User: Which surface of this bacterial DUF952 domain-containing protein does my 89-residue minibinder cover?

Target: MIFHIVKRGDWQQALDRRRYEPPSLAAEGFIHCSTLTQTLDTANRLFRGQTDLLLLYIDPEAVAGPLEWEPPADPGDERQAEIFPHLYGALNLDAVVQAVPFPCDPDGSFRWPQTVLT

Starting binder: SPEEEFEALVEEVLRSPSASPSFVRILRVLFRYAENYREALIALVVQLDNAEGSPDDAERLRRIIAALKEVVEEAEAEEERRGGGRRRR

Folding the sequences together gives this model.
């Protein structure tokens, strides 16, 4: 499973168009994705305080475009020793197995639900 | 064992004709690619808190989460016993 954070409005447009083509695809050549472990850090690094976010659950075997595991494209990203799933092509919607609300806390930070261990 | 009970429950759900195809797909993909049981647990809890499904699928998900919590707790307790063993006098 790989993951992608998207604005609800952008996801609604993708549903209407039957494919997802974010600005990074035109600007950088690929869609930024994450592992589950990388998702929370990406959210807190890049999405802090943003509302109306969805978390996409993506089946990596169902994506139509090439999936490459590469270091962060942003040289300012502290995670230069990590590799991230980069999707070279539009995201076909049948690869998305789930889309769930992904809210931040009132201080703008993200965390996993506390019920994981309770 | 908790792991055997968990695996039997997952197999029961994956073979259930009444489980929705989308729910079955989420389980299959998640357990194929989860690096460990704790990761799988996090992803399932996030899904339960935020996704809507049939009442039967929600109950199946609650049962899987409860069983997986026991697997995670047993695995973490075993690791602590091994670490504690090194500190013993």
């Amino acid at each position: 499973m790989i993951f992608h954070i998207v604005k609800r409005g952008d996801w609604q447009q993708a549903l209407d168009r039957r494919r997802y083509e974010p600005p990074s695809l035109a600007a950088e050549g690929f869609i930024h994705c994450s592992t589950l472990t990388q998702t929370l850090d990406t959210a807190n690094r890049l999405f802090r305080g943003q509302t109306d976010l969805l978390l996409l659950y993506i089946d990596p075997e169902a994506v139509a475009g090439p999936l490459e595991w590469e270091p962060p494209a942003d040289p300012g990203d502290e995670r230069q020793a990590e590799i991230f799933p980069h999707l070279y092509g539009a995201l076909n919607l049948d690869a998305v197995v789930q889309a769930v609300p992904f809210p931040c806390d009132p201080d703008g930070s993200f965390r996993w639900p506390q019920t994981v261990l309770t | 064992s908790p792991e055997e009970e968990f695996e039997a429950l997952v197999e029961e759900v994956l073979r259930s004709p009444s489980a929705s195809p989308s729910f079955v797909r989420i389980l299959r993909v998640l357990f194929r690619y989860a690096e460990n049981y704790r990761e799988a647990l996090i992803a399932l809890v996030v899904q339960l808190d935020n996704a809507e499904g049939s009442p039967d699928d929600a109950e199946r998900l609650r049962r899987i989460i409860a069983a997986l919590k026991e697997v995670v707790e047993e695995a973490e307790a075993e690791e602590e016993r091994r670490g504690g063993g090194r500190r013993r006098r």

Expert: It covers several target strands and the helices and loops around them. Binder helix 2 lies over the target's Met1, Val97 and Gln98, beside the acidic Asp59 and Glu61. Helix 3 crosses a largely nonpolar area including the target's Leu36, Tyr57, Trp112 and Pro113, while helix 4 reaches Thr115. All structures and binding effects here are computed estimates, unconfirmed by experiment.

User: What happens in the first round, with binder edits Arg25 to Asp, Arg32 to Ala, Asn50 to Ile and Lys69 to Arg?

Expert: The calculation strongly disfavors the set, so it is dropped. Originally, the two arginines form salt bridges with the target's Asp59 and Glu61, Asn50 rests on Val100 and Pro101, and Lys69 hydrogen-bonds to the Thr115 backbone. The variant cannot be placed reliably on the target. Losing positive charge beside an acidic patch is a plausible cause, but the four effects cannot be separated.

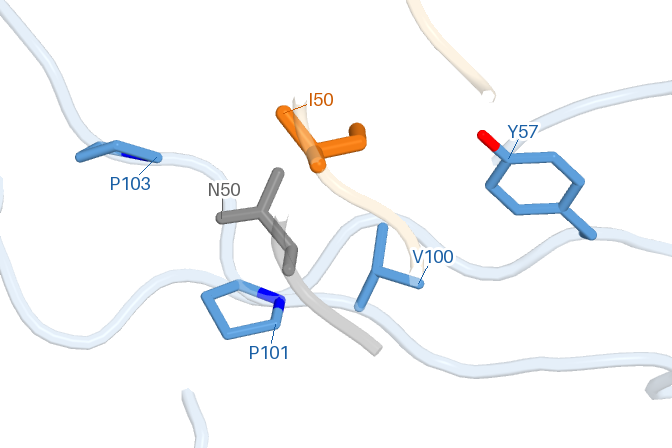
Binder Asn50 to Ile, with the old side chain gray, the new one orange, and target Tyr57, Val100, Pro101 and Pro103 blue. Here and below, any dashes link polar atoms that lie close in one sampled model; the text counts only contacts that most of the models share.

User: What about Arg38 to Tyr?

Expert: It scores level with the start and is not kept. The arginine grazes the target's Leu117, whereas tyrosine leans on Val116, apparently adding little.

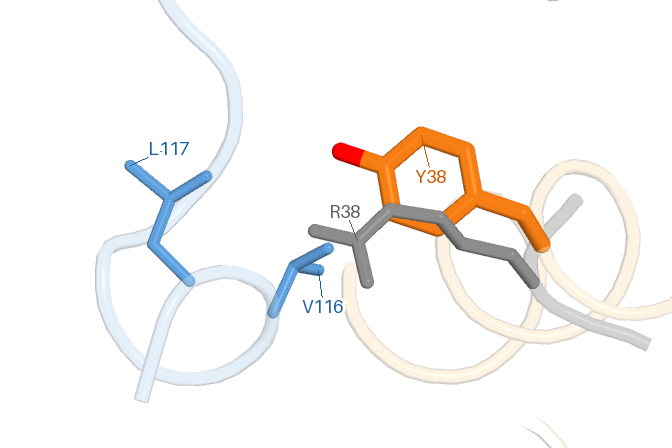
Binder Arg38 to Tyr, beside target Val116 and Leu117.

User: And Arg25 to Met?

Expert: This variant is predicted to bind far worse, so arginine stays. Arg25 pairs with the target's Asp59, hydrogen-bonds to the Asp94 backbone and lies against Val97. With methionine, no dependable binding arrangement emerges. Methionine is long but has no charge or side-chain hydrogen-bond donor, which suggests that arginine's polar tip matters.

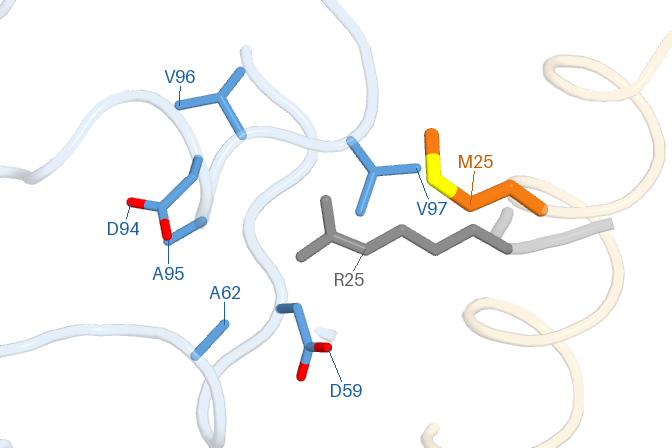
Binder Arg25 to Met, with target residues including Asp59, Asp94 and Val97.

User: How does Arg32 to Lys fare?

Expert: It is predicted to be tolerated, without a gain, and the start remains the best design so far. Lysine preserves the salt bridge to the target's Glu61, so either positive side chain seems to serve. Elsewhere, binder Leu41 loses contact with target Val116.

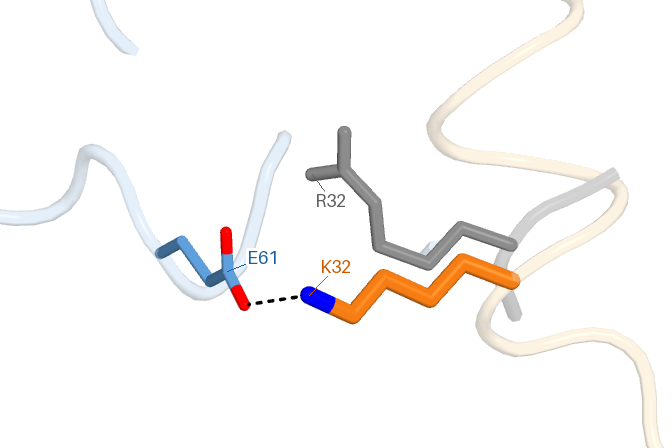
Binder Arg32 to Lys, beside target Glu61.

User: What does Lys69 to Ile do?

Expert: Predicted binding hardly changes, and the edit is set aside. A hydrogen bond to the backbone of the target's Thr115 gives way to packing against the same residue. That bond appears dispensable, or the packing makes up for it.

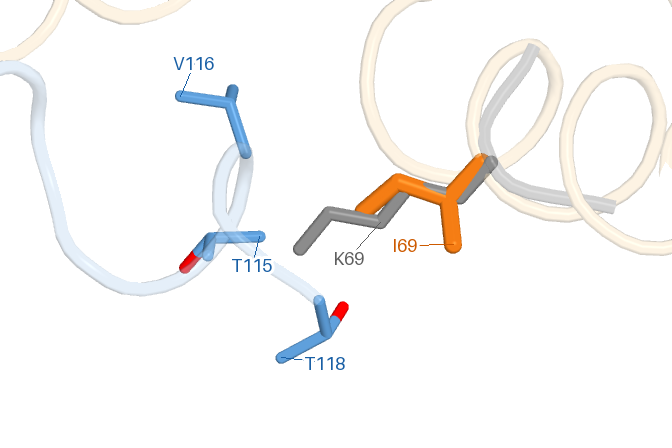
Binder Lys69 to Ile, near target Thr115, Val116 and Thr118.

User: How about Gln47 to Leu?

Expert: The calculation strongly favors it, making this the best design so far. Glutamine only skims the target's Tyr57, Gln98 and Val100. Leucine settles against Gln98, and its backbone hydrogen-bonds to Tyr57. A nonpolar side chain is easier to strip of water than an amide, and may seat helix 3 better on these strands.

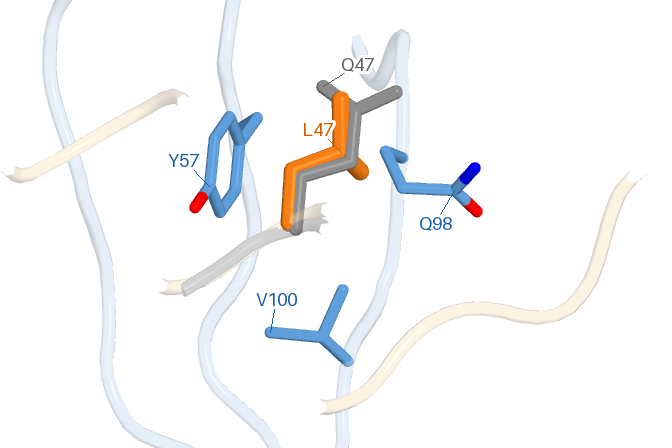
Binder Gln47 to Leu, facing target Tyr57, Gln98 and Val100.

User: With Leu47 in place, what comes of Leu30 to Val?

Expert: It is predicted to improve binding and is carried forward too. Both side chains touch the target's Met1, so the contacts alone do not explain the gain. The shorter valine may simply fit more comfortably.

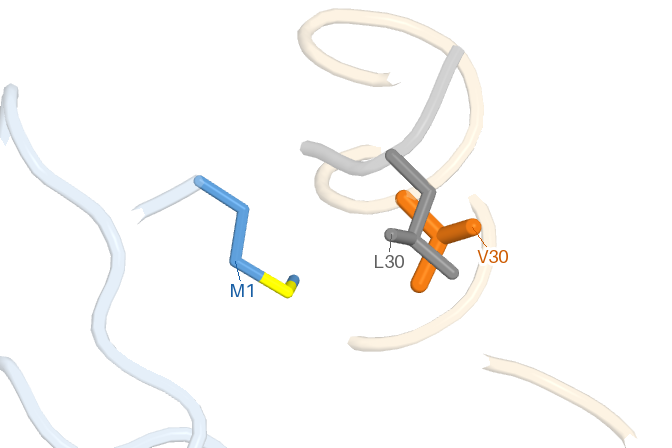
Binder Leu30 to Val, next to target Met1.

User: And Ile42 to Trp?

Expert: It scores far below the best design so far and is discarded. Isoleucine nestles among the target's Leu36, Trp112 and Val116. Tryptophan retains the first two but trades Val116 for Pro113. Both side chains are hydrophobic, so the likely problem is the size and shape of the rigid ring.

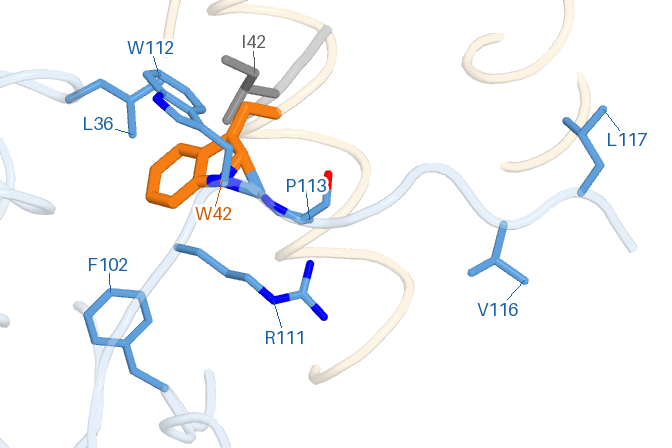
Binder Ile42 to Trp, with target residues including Leu36, Trp112, Pro113 and Val116.

User: What is the outcome for Ile26 to His?

Expert: The edit is predicted to be very damaging and is not kept. Histidine meets the target's Val97 and Gln98, as isoleucine does, but neighboring binder Arg25 comes away from Val97. A new hydrogen bond from binder Asn50 to the target's Pro101 backbone does not compensate. A polar ring probably suits this spot less than an aliphatic side chain.

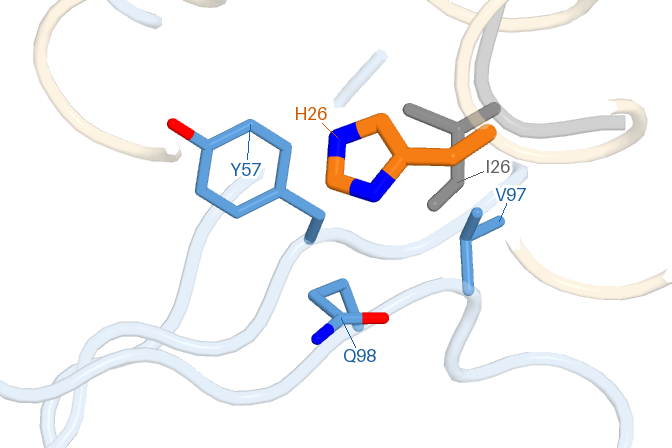
Binder Ile26 to His, near target Tyr57, Val97 and Gln98.

User: What does Arg32 to Lys do now that Leu47 and Val30 are present?

Expert: The calculation is again indifferent, so the best design so far is unchanged. Either side chain pairs with the target's Glu61, consistent with charge mattering more than shape here.

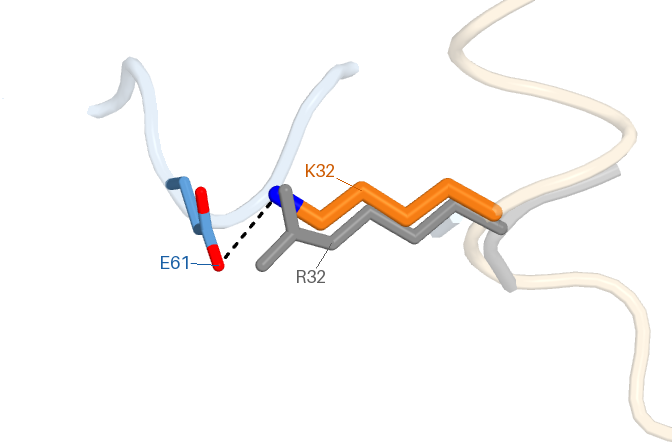
Binder Arg32 to Lys, with target Glu61.

User: How does Val45 to Ala compare?

Expert: It scores about the same and is not adopted in this round. Valine touches the target's Pro113 and Val116, while alanine reaches only Pro113. The extra contact seems to contribute little.

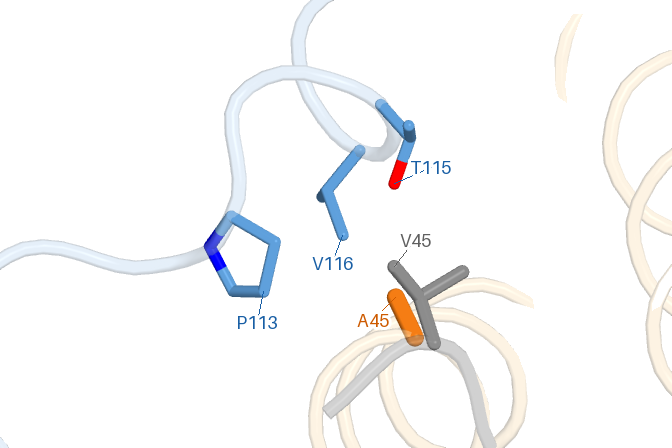
Binder Val45 to Ala, beside target Pro113, Thr115 and Val116.

User: And Ala43 to Leu?

Expert: It is predicted to impair binding, so alanine stays. The backbone hydrogen bond to the target's Tyr57 survives, and leucine adds packing against Phe3, Leu36 and Tyr57. However, binder Val30 loses target Met1, and binder Leu47 loses its hydrogen bond to Tyr57. The added bulk may prop the binder away from its other contacts.

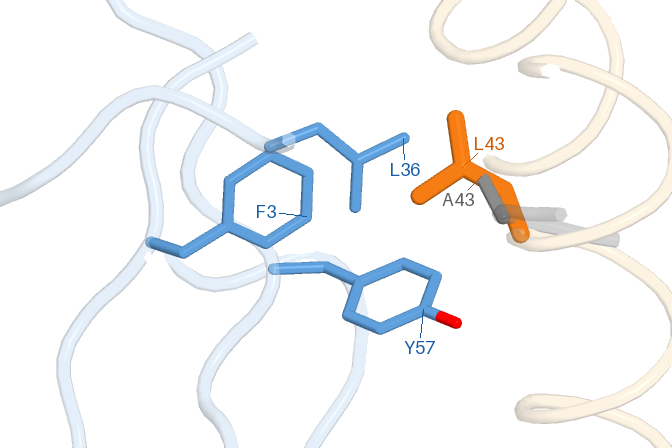
Binder Ala43 to Leu, among target Phe3, Leu36 and Tyr57.

User: What about a round combining Ile26 to Leu, Arg32 to Lys, Val45 to Ala and Gly53 to Phe?

Expert: The combination scores above the best design so far, and all four edits are carried forward. Leu26 keeps the target's Val97 and Gln98, Lys32 keeps the Glu61 salt bridge, and Ala45 holds Pro113 but releases Val116. In a binder loop, Phe53 brushes target Gln98, where glycine has no lasting contact.

Binder Leu47 also exchanges its backbone hydrogen bond for packing against target Tyr57 and Val100, and binder Asn50 shifts from Val100 to Pro103. Closer packing over the strands may help, but no single edit can take the credit, even though Lys32 and Ala45 look neutral alone.

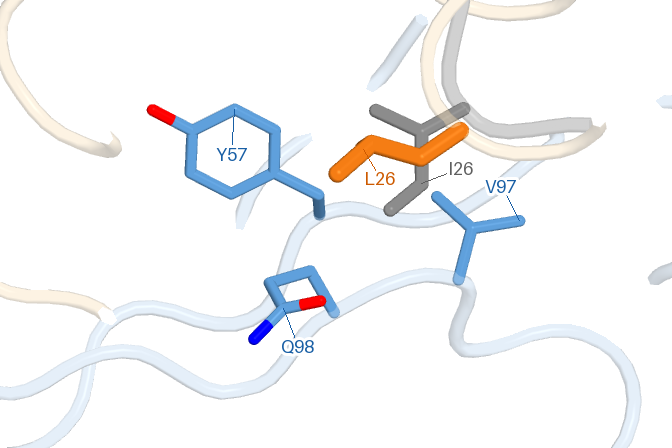
Binder Ile26 to Leu, near target Tyr57, Val97 and Gln98.

User: What follows from Arg25 to Met, Leu26 to Phe, Asp49 to Gly and Lys69 to Tyr?

Expert: Together they are predicted to bind far worse, and none is kept. Met25 lacks arginine's hold on the target's Asp94 and Val97, Phe26 swaps Val97 for Tyr57, and Gly49 gives up Pro113. Tyr69 rests on target Thr115, replacing lysine's hydrogen bond and packing at Thr118. Binder Asn50 and Ala51 also lose target Pro103 and Val100, respectively. Met25 is a likely contributor, given its earlier result alone, though the others may add to the loss.

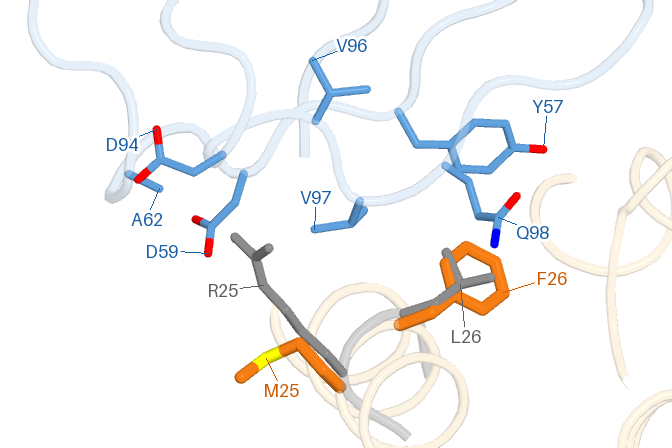
Binder Leu26 to Phe and Arg25 to Met, with target residues including Tyr57, Asp59, Asp94, Val97 and Gln98.

User: And Val30 to Met, Tyr33 to Lys, Ile42 to Trp and Ala43 to Val?

Expert: This set is heavily disfavored by the calculation and is dropped. Tyr33 covers the target's Met1, Pro60 and Glu61 and hydrogen-bonds to Glu61, which lysine scarcely reaches. Trp42 keeps target Trp112 but leaves Leu36 for Val116 and Leu117. Val43 adds contacts with target Phe3, Leu36 and Tyr57, Met30 still meets Met1, and binder Leu26 loses Gln98. Crowding at 42 and 43 would fit the earlier single edits, but the cost of losing Tyr33 is not isolated.

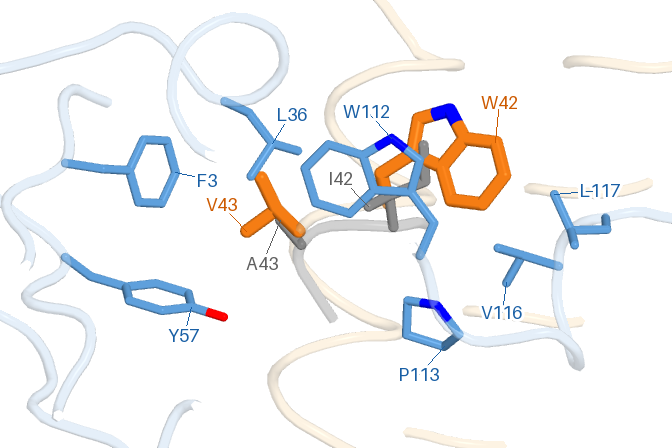
Binder Ile42 to Trp and Ala43 to Val, with target residues including Phe3, Leu36, Tyr57, Trp112 and Val116.

User: What does Ala51 to Val do?

Expert: It is predicted to be neutral, so alanine remains. This loop residue already touches the target's Val100, and valine adds Gln98. Meanwhile, binder Leu47 loses target Val100 and binder Asn50 loses Pro103, so the changes may cancel.

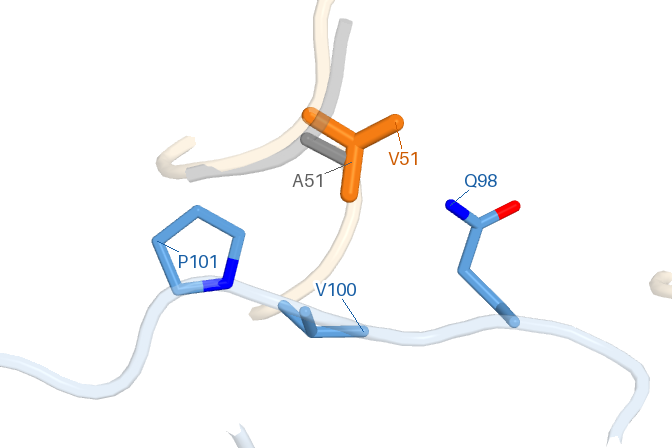
Binder Ala51 to Val, beside target Gln98, Val100 and Pro101.

User: Which design comes out best overall?

Expert: It is this one: SPEEEFEALVEEVLRSPSASPSFVRLLRVVFKYAENYREALIALAVLLDNAEFSPDDAERLRRIIAALKEVVEEAEAEEERRGGGRRRR

It carries Ile26 to Leu, Leu30 to Val, Arg32 to Lys, Val45 to Ala, Gln47 to Leu and Gly53 to Phe. It is predicted to bind far better than the start, and its interface is modelled with confidence.

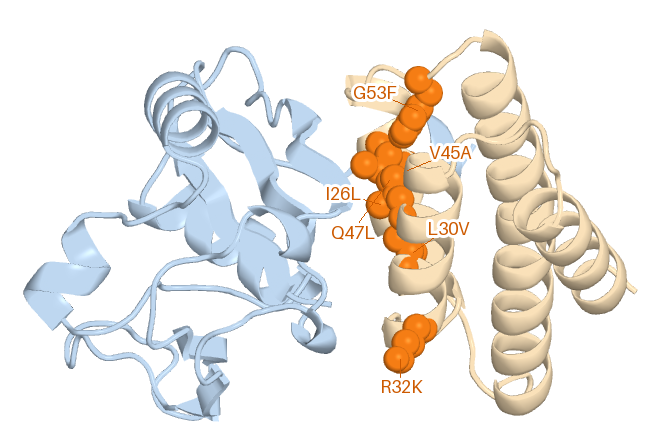
The whole final complex, with the target pale blue, the binder pale orange and the side chains that differ from the start as orange spheres.

User: So what does this target want from a binder?

Expert: On binder helix 2, the predictions favor arginine at 25, which in the best design holds the target's Asp94 backbone and Val97, even without the original Asp59 salt bridge. They favor leucine or isoleucine at 26 against Val97 and Gln98, and valine at 30 against Met1. Either lysine or arginine at 32 pairs with target Glu61, which binder Tyr33 also engages.

On helix 3, the clearest predicted gain comes from leucine at 47, over the target's Tyr57, Gln98 and Val100. Binder Ile42 and Val46 supply medium-sized nonpolar side chains against target Trp112, and alanine suits position 43. Positions 38, 45, 51 and 69 tolerate the single edits tried.

The predictions argue against replacing Arg25, putting histidine at 26, or adding bulk at 42 and 43, where new local contacts come at the expense of existing ones.